Mutating an antibody Fv against a CND01770-like protein from Daldinia

Target sequence: MYIPSAQSVLTAGLALTGTLREPRTVAEGSVMDYAVEKCKDSEGNTRCTKPFLVTKSTCYQLEWSTEGTLTHTTAEVRDVKSGELVFYRDTNGDWTPEKGELVYLDFKPKIPATGNQTVDYVVRTCE

Starting design: VH: EVKLEESGGGLVQPGGSMKLSCAASGFTFSDYYMDWVRQSPEKGLEWVAEIKSKGHNYAIHYAESVKGRFTVSRDDSKSSVYLQMNSLRAEDTGIYYCSGDDARYWGQGTLVTVSA VL: QVVLTQSPGIMSASPGEKVTITCSASSSRPFMYWFQQKPGTSPKLWIYSTRRIRSGVPARFRGSGSGTSYSLTISRMEAEDAATYYCQQKYIGYITFGGGTKLEIK

The two are predicted to dock like this:
């Protein structure tokens, strides 16, 4: 492998430093009406995220936030192609996928919920 | 109507022990996380401990300042959460609140005074 | 542990003034929460998920920020807004509060 110039080394160093020091956001947003059993209700509302790619053996932080009763929400990670459950968490925390795949989050209430059902979420690499 | 009521506070000497209780009503207690938060003039609000719901296997977390000295527990059949405080220090003095549903509900607090 | 530093510690504002209270986090957080507390009462959740105001909270309140810098803003100060405000962060197994900002009416 070629050793780059001083400018290239600085750029590579900054990239490595940035990657190692700060979590990188891979998905974020808001979903509403998560009390619906499916990703889409009869009115087209959804509680699922847009798809995002995860890579094998990379650590991801799954964090989400709701108001009050809605904090009893399970974050399900599902494969886009099959819809099958790949992973889940009942609380904010980490996940290290066993393979690379395109996934989405499906936020399901653990108890029946009424009122504000907005779920705000952020998925970042760990570090 | 959701109600949280703390009890068990009072005066205790340094090194002593005290057990706080929080009785809850107006919601299905076993479905909710419960927290203890204390407040003093010097430190303001300080989170103390959390015990999660049955659905999260009653997982427990403590603030570093109380780890090893305090024990949180719950009895879902009595809709109650408890805080056993041992090896009390002057810095533990404050109003102790229980809170539920991710800090949506708060009790009125019970005063704990650690003084010789 | 994530340390939250609020600024200012104490401030005064006249009725109608815009008020901004800041909260700095020692490491990046995705969400910030705000509580209002008046003397002799327990804290009340005021703003959750950084910018979402709780039902019953006046529309003049706003939350904003990202990363390590967050703020609570009152567009037009009212006498009833005099209180102490606390920011809070939640992380895996850890909850911390800021030191508080006492807001007084002039």
């Amino acid at each position: 492998m070629y050793i780059p110039s001083a400018q290239s080394v600085l750029t590579a160093g900054l990239a490595l430093t940035g990657t190692l020091r700060e979590p990188r956001t891979v998905a974020e947003g808001s979903v509403m009406d998560y009390a619906v059993e499916k990703c889409k209700d009869s009115e087209g509302n959804t509680r699922c995220t847009k798809p995002f790619l995860v890579t094998k053996s990379t650590c991801y932080q799954l964090e989400w936030s709701t108001e009050g009763t809605l904090t009893h929400t399970t974050a399900e990670v599902r494969d886009v192609k099959s819809g099958e459950l790949v992973f889940y968490r009942d609380t904010n925390g980490d996940w290290t996928p066993e393979k690379g795949e395109l996934v989405y989050l499906d936020f399901k209430p653990k108890i029946p919920a009424t009122g504000n059902q907005t779920v705000d979420y952020v998925v970042r690499t760990c570090e | 109507e959701v109600k949280l009521e703390e009890s068990g506070g009072g005066l205790v000497q340094p090194g002593g022990s005290m057990k706080l209780s929080c009785a809850a009503s107006g919601f299905t207690f076993s479905d909710y996380y419960m927290d203890w938060v204390r407040q003093s003039p010097e430190k303001g609000l300080e989170w103390v401990a959390e015990i999660k719901s049955k659905g999260h296997n009653y997982a427990i977390h403590y603030a570093e300042s109380v780890k090893g000295r305090f024990t949180v527990s719950r009895d879902d059949s009595k809709s109650s959460v408890y805080l056993q405080m041992n090896s009390l220090r002057a810095e533990d003095t404050g109003i102790y609140y229980c809170s539920g549903d991710d800090a949506r509900y708060w009790g009125q607090g019970t005063l704990v005074t650690v003084s010789a | 542990q994530v340390v939250l530093t609020q600024s200012p510690g104490i401030m005064s504002a006249s009725p109608g003034e815009k008020v901004t209270i800041t909260c700095s986090a020692s490491s990046s957080r995705p969400f910030m929460y705000w509580f209002q507390q008046k003397p002799g009462t327990s804290p009340k959740l005021w703003i959750y998920s950084t910018r979402r105001i709780r039902s019953g909270v006046p529309a003049r309140f706003r939350g904003s920020g990202s990363g390590t810098s967050y703020s609570l803003t009152i567009s037009r100060m009212e006498a009833e807004d005099a209180a102490t405000y606390y920011c809070q962060q939640k992380y895996i197994g850890y909850i911390t509060f800021g030191g508080g900002t006492k807001l007084e009416i002039k």

The site spans target strands carrying Glu63, Ser65, Asp120 and Arg124, plus loops around Glu67, His72, Asp90 and Lys110. The light chain mainly faces the strands, and the heavy chain the loops. Numbering runs sequentially along each chain, and antibody residues are marked heavy or light. All structures and effects here come from computational predictions of the interface, not from measurements.

1. Consider light lysine 90 to glutamine with light isoleucine 92 to asparagine, both in CDR-L3. The lysine has no steady contact, and the isoleucine rests on target Gly93. The pair is predicted to improve binding and becomes the working design. Light Gln90 touches target Leu70 and hydrogen-bonds to target Asn92, while light Asn92 bonds to target Arg89 and, backbone to backbone, target Asn92. Neutral amides seem to suit this polar patch, though neither can take sole credit.

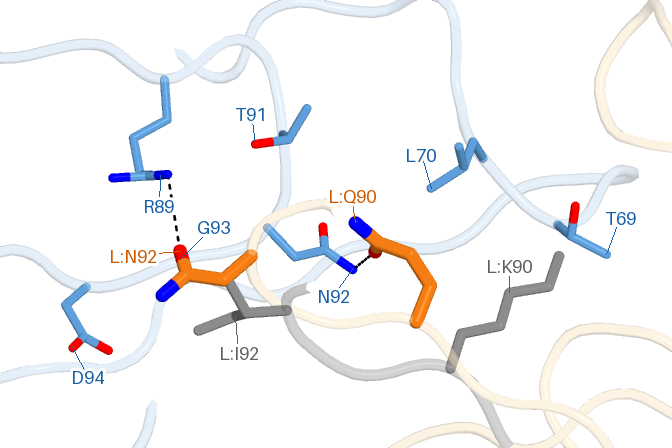
Light lysine 90 to glutamine and isoleucine 92 to asparagine near target Leu70, Arg89 and Asn92, with old side chains gray, new ones orange and target residues blue. Only one of the repeated predictions is pictured each time, with dashes for its possible hydrogen bonds; the discussion ignores those that don't recur across predictions.

2. This mutant takes light tyrosine 48 to leucine and light serine 49 to glutamate. The framework tyrosine lies against target Thr66 and Glu67, and the serine hydrogen-bonds to target Ser65 and Asp120. It is predicted to be a far weaker binder, with no reliable pose. Glutamate beside target Asp120 may be repelled, and losing the ring could add to the damage.

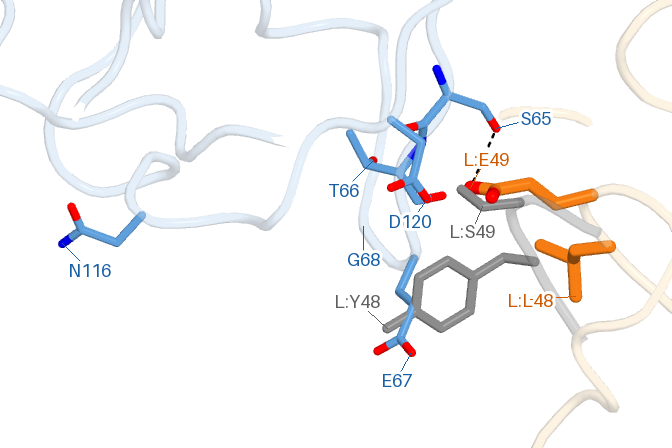
Light tyrosine 48 to leucine and serine 49 to glutamate near target Ser65, Glu67 and Asp120.

3. In CDR-H3, heavy aspartate 102 and heavy arginine 104 both go to glycine. The aspartate lies along target Gly68 to Thr71, and the arginine bonds to target Glu67's backbone. Our model estimates little change, so the working design stays. Neither glycine holds a contact, suggesting these side chains contribute little overall.

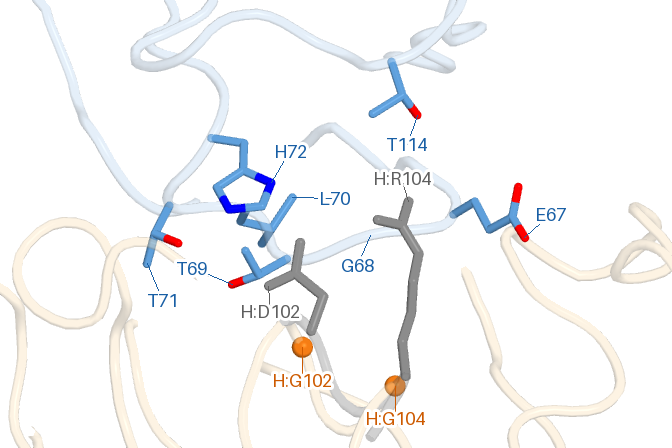
Heavy aspartate 102 and arginine 104 to glycine beside target Glu67 through His72.

4. Take heavy arginine 104 to glutamate with light arginine 52 to histidine. The first bonds to target Glu67's backbone; the second, in CDR-L2, salt-bridges target Asp120 and touches Ser30 and Thr118. Predicted binding worsens. Heavy Glu104 makes no steady contact, and light His52 keeps only a hydrogen bond to target Asp120. Since glycine was tolerated at heavy 104, the lost salt bridge or the new acid near target Glu67 is the likelier cause.

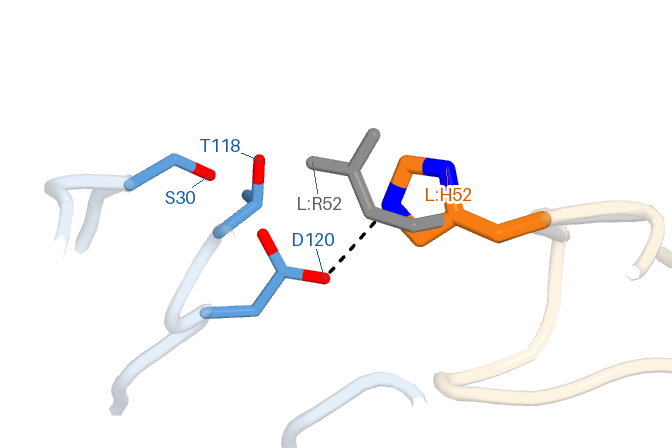
Light arginine 52 to histidine near target Ser30, Thr118 and Asp120.

5. Here heavy histidine 56, against target Asp90 and Lys110, goes to tyrosine, and light proline 30, against target Glu63 and Val122, goes to glycine. The mutant is predicted to be neither stronger nor weaker and is not kept. The tyrosine keeps the same partners. The glycine gains a backbone bond to target Glu63, but light Ser28 lets go of target Arg124, so gains and losses may cancel.

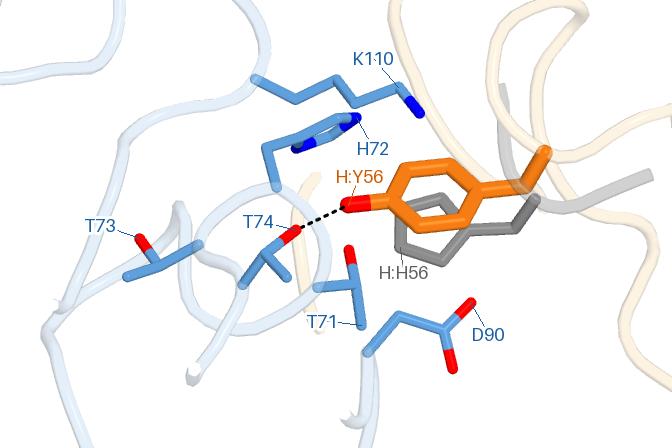
Heavy histidine 56 to tyrosine near target Asp90 and Lys110.

6. In CDR-H2, heavy glycine 55 goes to aspartate and heavy histidine 56 to phenylalanine. Only the histidine holds contacts, with target Asp90 and Lys110. Our model estimates a boost in binding, making this the working design. The phenylalanine also reaches target Thr74, and heavy Tyr33 and Lys52 gain polar bonds to target Asp90. A nonpolar ring may settle this loop better, though heavy Asp55, which makes no steady contact, could help indirectly.

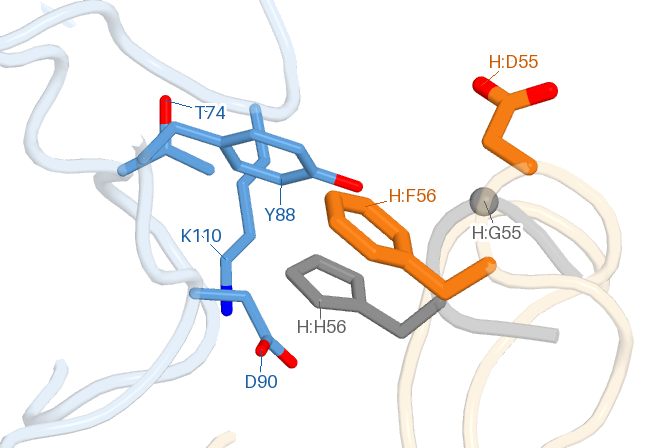
Heavy glycine 55 to aspartate and histidine 56 to phenylalanine near target Thr74, Asp90 and Lys110.

7. Consider heavy tyrosine 33 to histidine with heavy aspartate 102 to glycine. The CDR-H1 tyrosine hydrogen-bonds to target Asp90 and Lys110, while the aspartate now only grazes target Gly68. Predicted binding stays about level, and the working design stands. The histidine bonds to target Thr71 and His72 instead, perhaps offsetting the tyrosine's bonds and heavy Lys52's lost salt bridge.

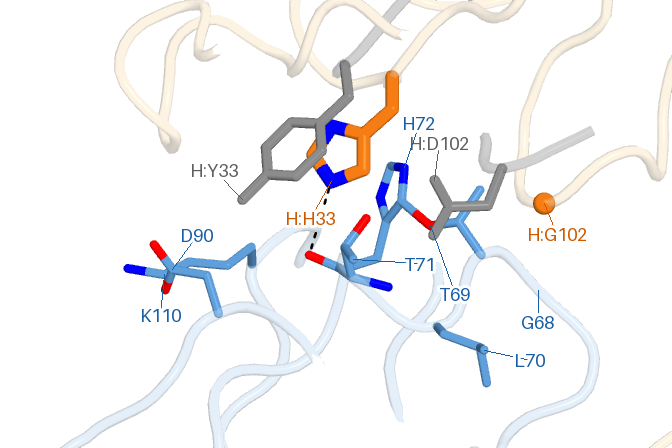
Heavy tyrosine 33 to histidine and aspartate 102 to glycine near target Thr71, His72 and Asp90.

8. Heavy tyrosine 33, bonded to target Asp90 and Lys110, again goes to histidine, now with heavy alanine 103 to phenylalanine at a position lacking steady contacts. This is predicted to be the weaker binder. The histidine merely brushes target Thr71 and His72, and the phenylalanine finds no partner. Its bulk may disturb CDR-H3, leaving the lost bonds unreplaced.

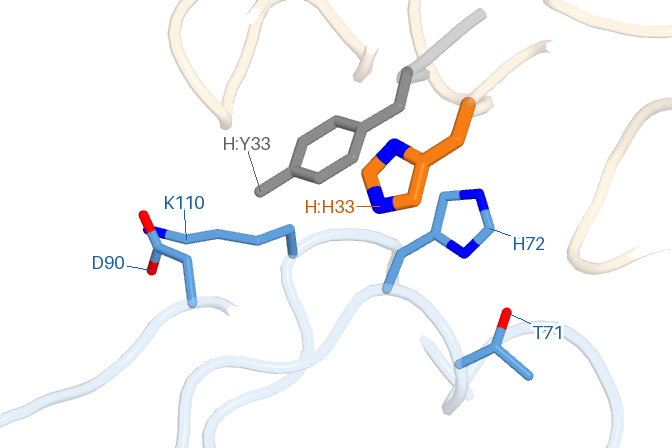
Heavy tyrosine 33 to histidine near target Thr71, His72, Asp90 and Lys110.

9. Light phenylalanine 31 and light tyrosine 91 both go to valine. The CDR-L1 phenylalanine spans target Glu63 to Ser65 and Asp120 to Val122. The tyrosine covers target Gln61, Glu63 and Asn92 to Asp94, hydrogen-bonding to the last. Our model estimates greatly diminished binding and cannot place the antibody confidently. Valine is probably too small to replace these rings.

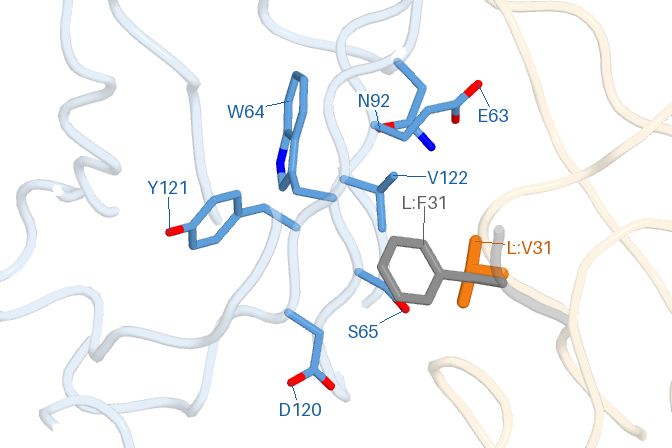
Light phenylalanine 31 to valine, laid onto the earlier design's pose, near target Glu63, Trp64 and Val122.

10. Take heavy tyrosine 32, resting on target Ile111, to arginine, and light tyrosine 91, bonded to target Asp94, to phenylalanine. Predicted binding worsens sharply. The arginine keeps target Ile111 and adds His72, but the phenylalanine only skims its former partners. The missing hydroxyl may be what seats that ring, although the arginine cannot be cleared.

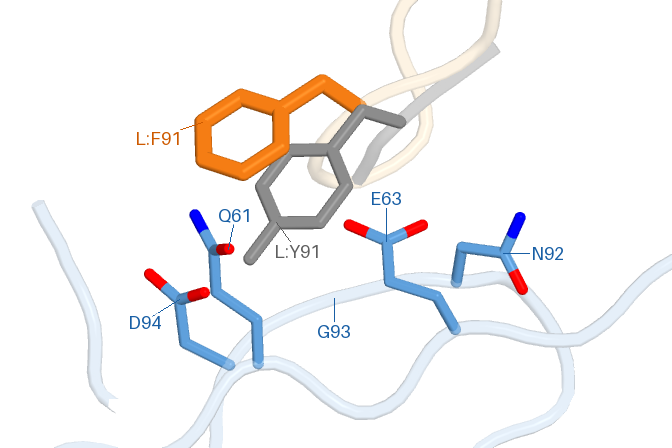
Light tyrosine 91 to phenylalanine near target Gln61, Glu63 and Asp94.

11. This mutant combines light tyrosine 48 to histidine with light glutamine 90 to tyrosine. The former lies on target Thr66 and Glu67; the latter now just brushes target Asn92. It is predicted to bind more weakly. The histidine keeps its partners and light Tyr90 adds packing on target Leu70 and Thr91, while light Ser49 loses its bond to target Asp120. These contacts don't clearly explain the drop.

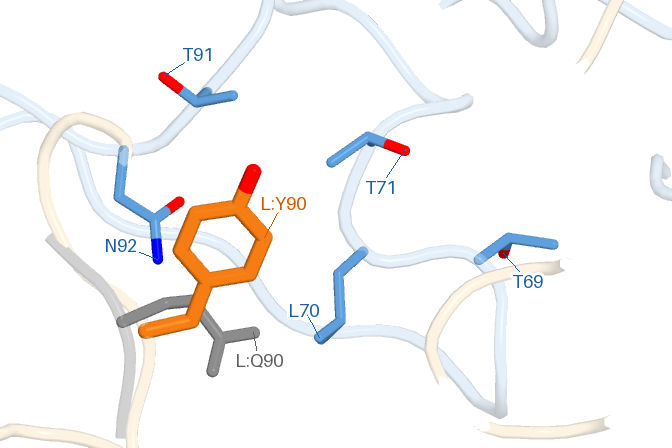
Light glutamine 90 to tyrosine near target Leu70, Thr91 and Asn92.

12. Light serine 27 goes to arginine and light arginine 29 to aspartate. The serine grazes target Glu127, and the arginine salt-bridges target Glu63 while lying near target Arg124. Our model estimates diminished binding. Light Arg27 takes over the salt bridge, but light Asp29 sits close to the same glutamate, probably repelling it.

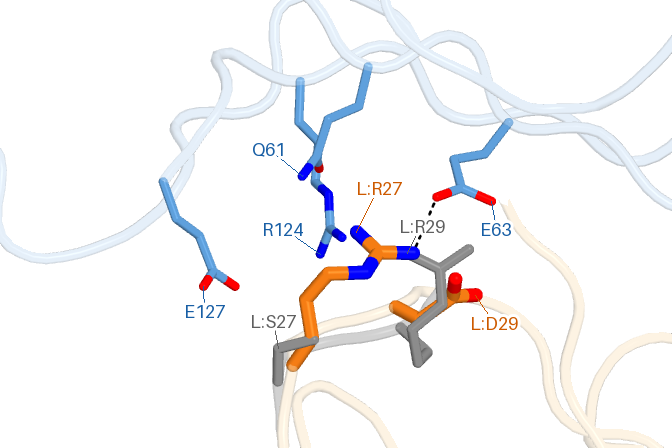
Light serine 27 to arginine and arginine 29 to aspartate near target Glu63 and Arg124.

13. Consider light arginine 29 to tyrosine with light tyrosine 33 to leucine. The arginine pairs with target Glu63, and the tyrosine hydrogen-bonds to target Ser65 and the Thr66 backbone. Predicted binding is far worse. The pose shifts, leaving light Tyr29 scarcely engaged and light Leu33 on target Gly68. Losing both polar anchors probably lets the light chain slide.

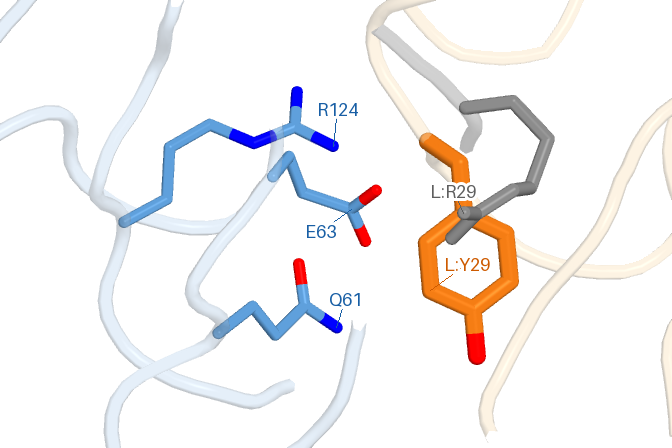
Light arginine 29 to tyrosine near target Glu63 and Arg124.

14. Here heavy tyrosine 33, bonded to target Asp90 and Lys110, goes to arginine, and light glycine 93, grazing target Thr91 and Asn92, goes to lysine. The mutant is the weaker binder in prediction. Neither new side chain engages firmly, and light Asn92 loses its backbone bond to target Asn92. The lysine may distort CDR-L3, and arginine may be unwelcome near target Lys110.

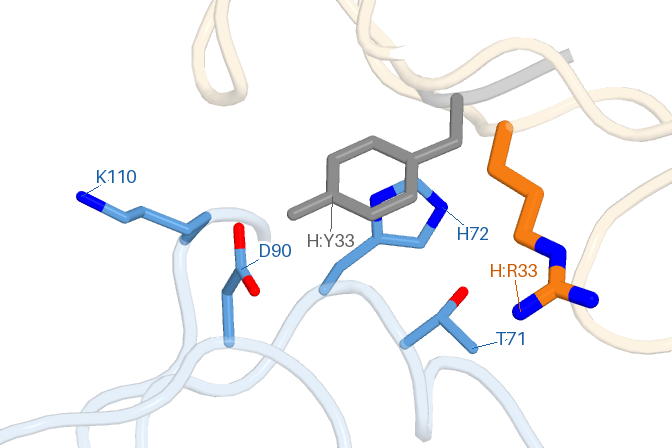
Heavy tyrosine 33 to arginine near target His72, Asp90 and Lys110.

15. Light serine 28, hydrogen-bonded to target Arg124, goes to alanine, and light phenylalanine 31, spanning the strands around target Trp64 and Tyr121, goes to leucine. Our model estimates much weaker binding, with no dependable pose. Mutant 5 lost the serine's bonds without apparent cost, so the missing flat ring is the stronger suspect.

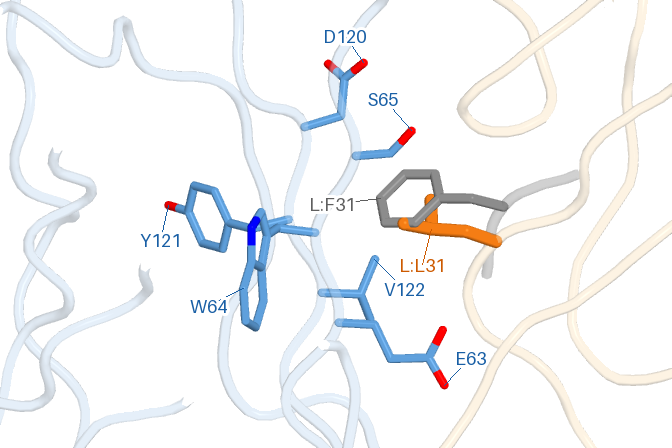
Light phenylalanine 31 to leucine near target Glu63, Trp64 and Tyr121.

16. Take heavy aspartate 101, hydrogen-bonded to target His72, to phenylalanine, and light tyrosine 48, on target Thr66 and Glu67, to methionine. Predicted binding falls steeply. The phenylalanine touches target His72 without bonding, the methionine keeps only target Glu67, and light Arg54 loses its salt bridge there. Either mutation could loosen the hold on this loop.

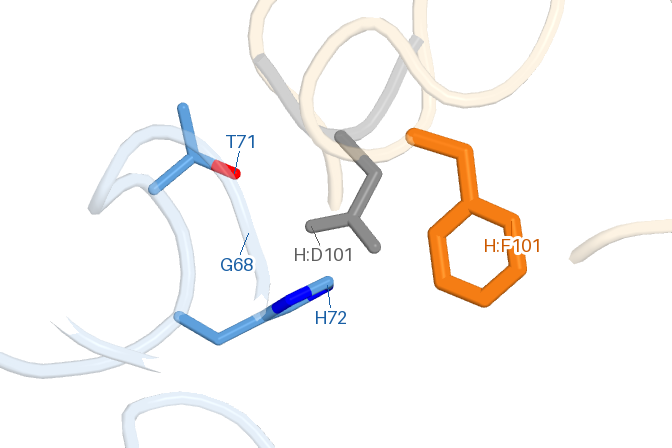
Heavy aspartate 101 to phenylalanine near target Gly68, Thr71 and His72.

17. This mutant takes light serine 55, which grazes target Glu67, to leucine, and light tyrosine 91, packed around target Asp94, to asparagine. It is predicted to be far weaker. The leucine remains peripheral, while the asparagine only brushes target Glu63. With the valine and phenylalanine results, this suggests light 91 needs both ring and hydroxyl.

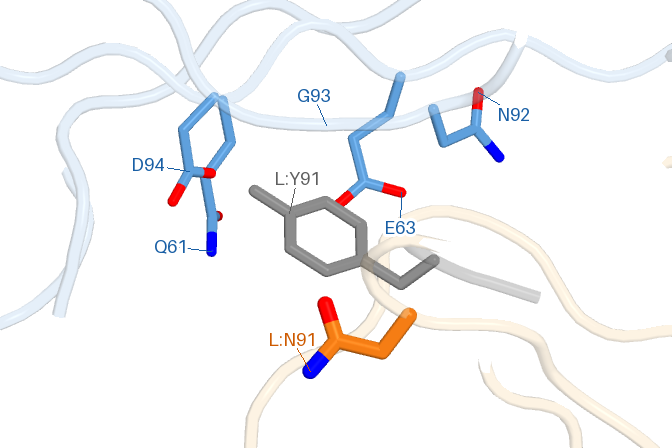
Light tyrosine 91 to asparagine near target Glu63 and Asp94.

The best design overall is mutant 6, carrying light Gln90 and Asn92 with heavy Asp55 and Phe56. It is predicted to bind far better than the start, with moderate confidence in the interface.

Final design: VH: EVKLEESGGGLVQPGGSMKLSCAASGFTFSDYYMDWVRQSPEKGLEWVAEIKSKDFNYAIHYAESVKGRFTVSRDDSKSSVYLQMNSLRAEDTGIYYCSGDDARYWGQGTLVTVSA VL: QVVLTQSPGIMSASPGEKVTITCSASSSRPFMYWFQQKPGTSPKLWIYSTRRIRSGVPARFRGSGSGTSYSLTISRMEAEDAATYYCQQQYNGYITFGGGTKLEIK

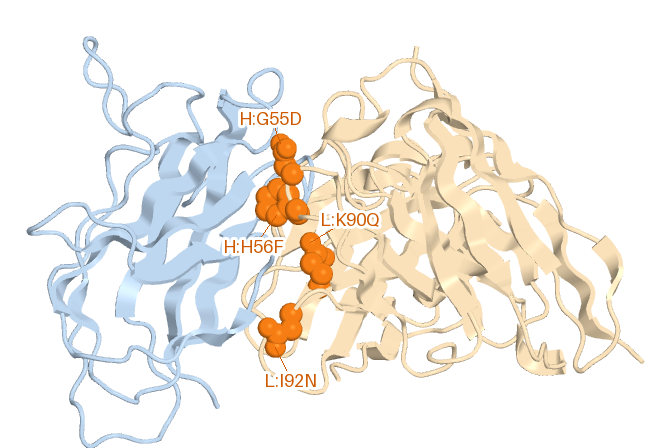
The final complex, with the target pale blue, the binder pale orange and side chains that differ from the start as orange spheres.

So what does this target want? Every mutation came paired, so individual roles are inferred. The predictions favor an aromatic core on the light chain: Phe31 across the strands, Tyr91 reaching target Asp94, and Tyr48 on the Thr66 and Glu67 loop. Around it they favor arginines at light 29, 52 and 54 facing target Glu63, Asp120 and Glu67, and hydroxyls at light 33 and 49 facing target Ser65. Neutral amides suit light 90 and 92. On the heavy chain, they favor Phe56 alongside Asp55, hydrogen bonding from position 33, and Asp101 against target His72, while 102 and 104 tolerate glycine. They disfavor shrinking the core rings, placing acids beside the target's acids, and adding bulk at heavy 103 or light 93, where it finds no partner.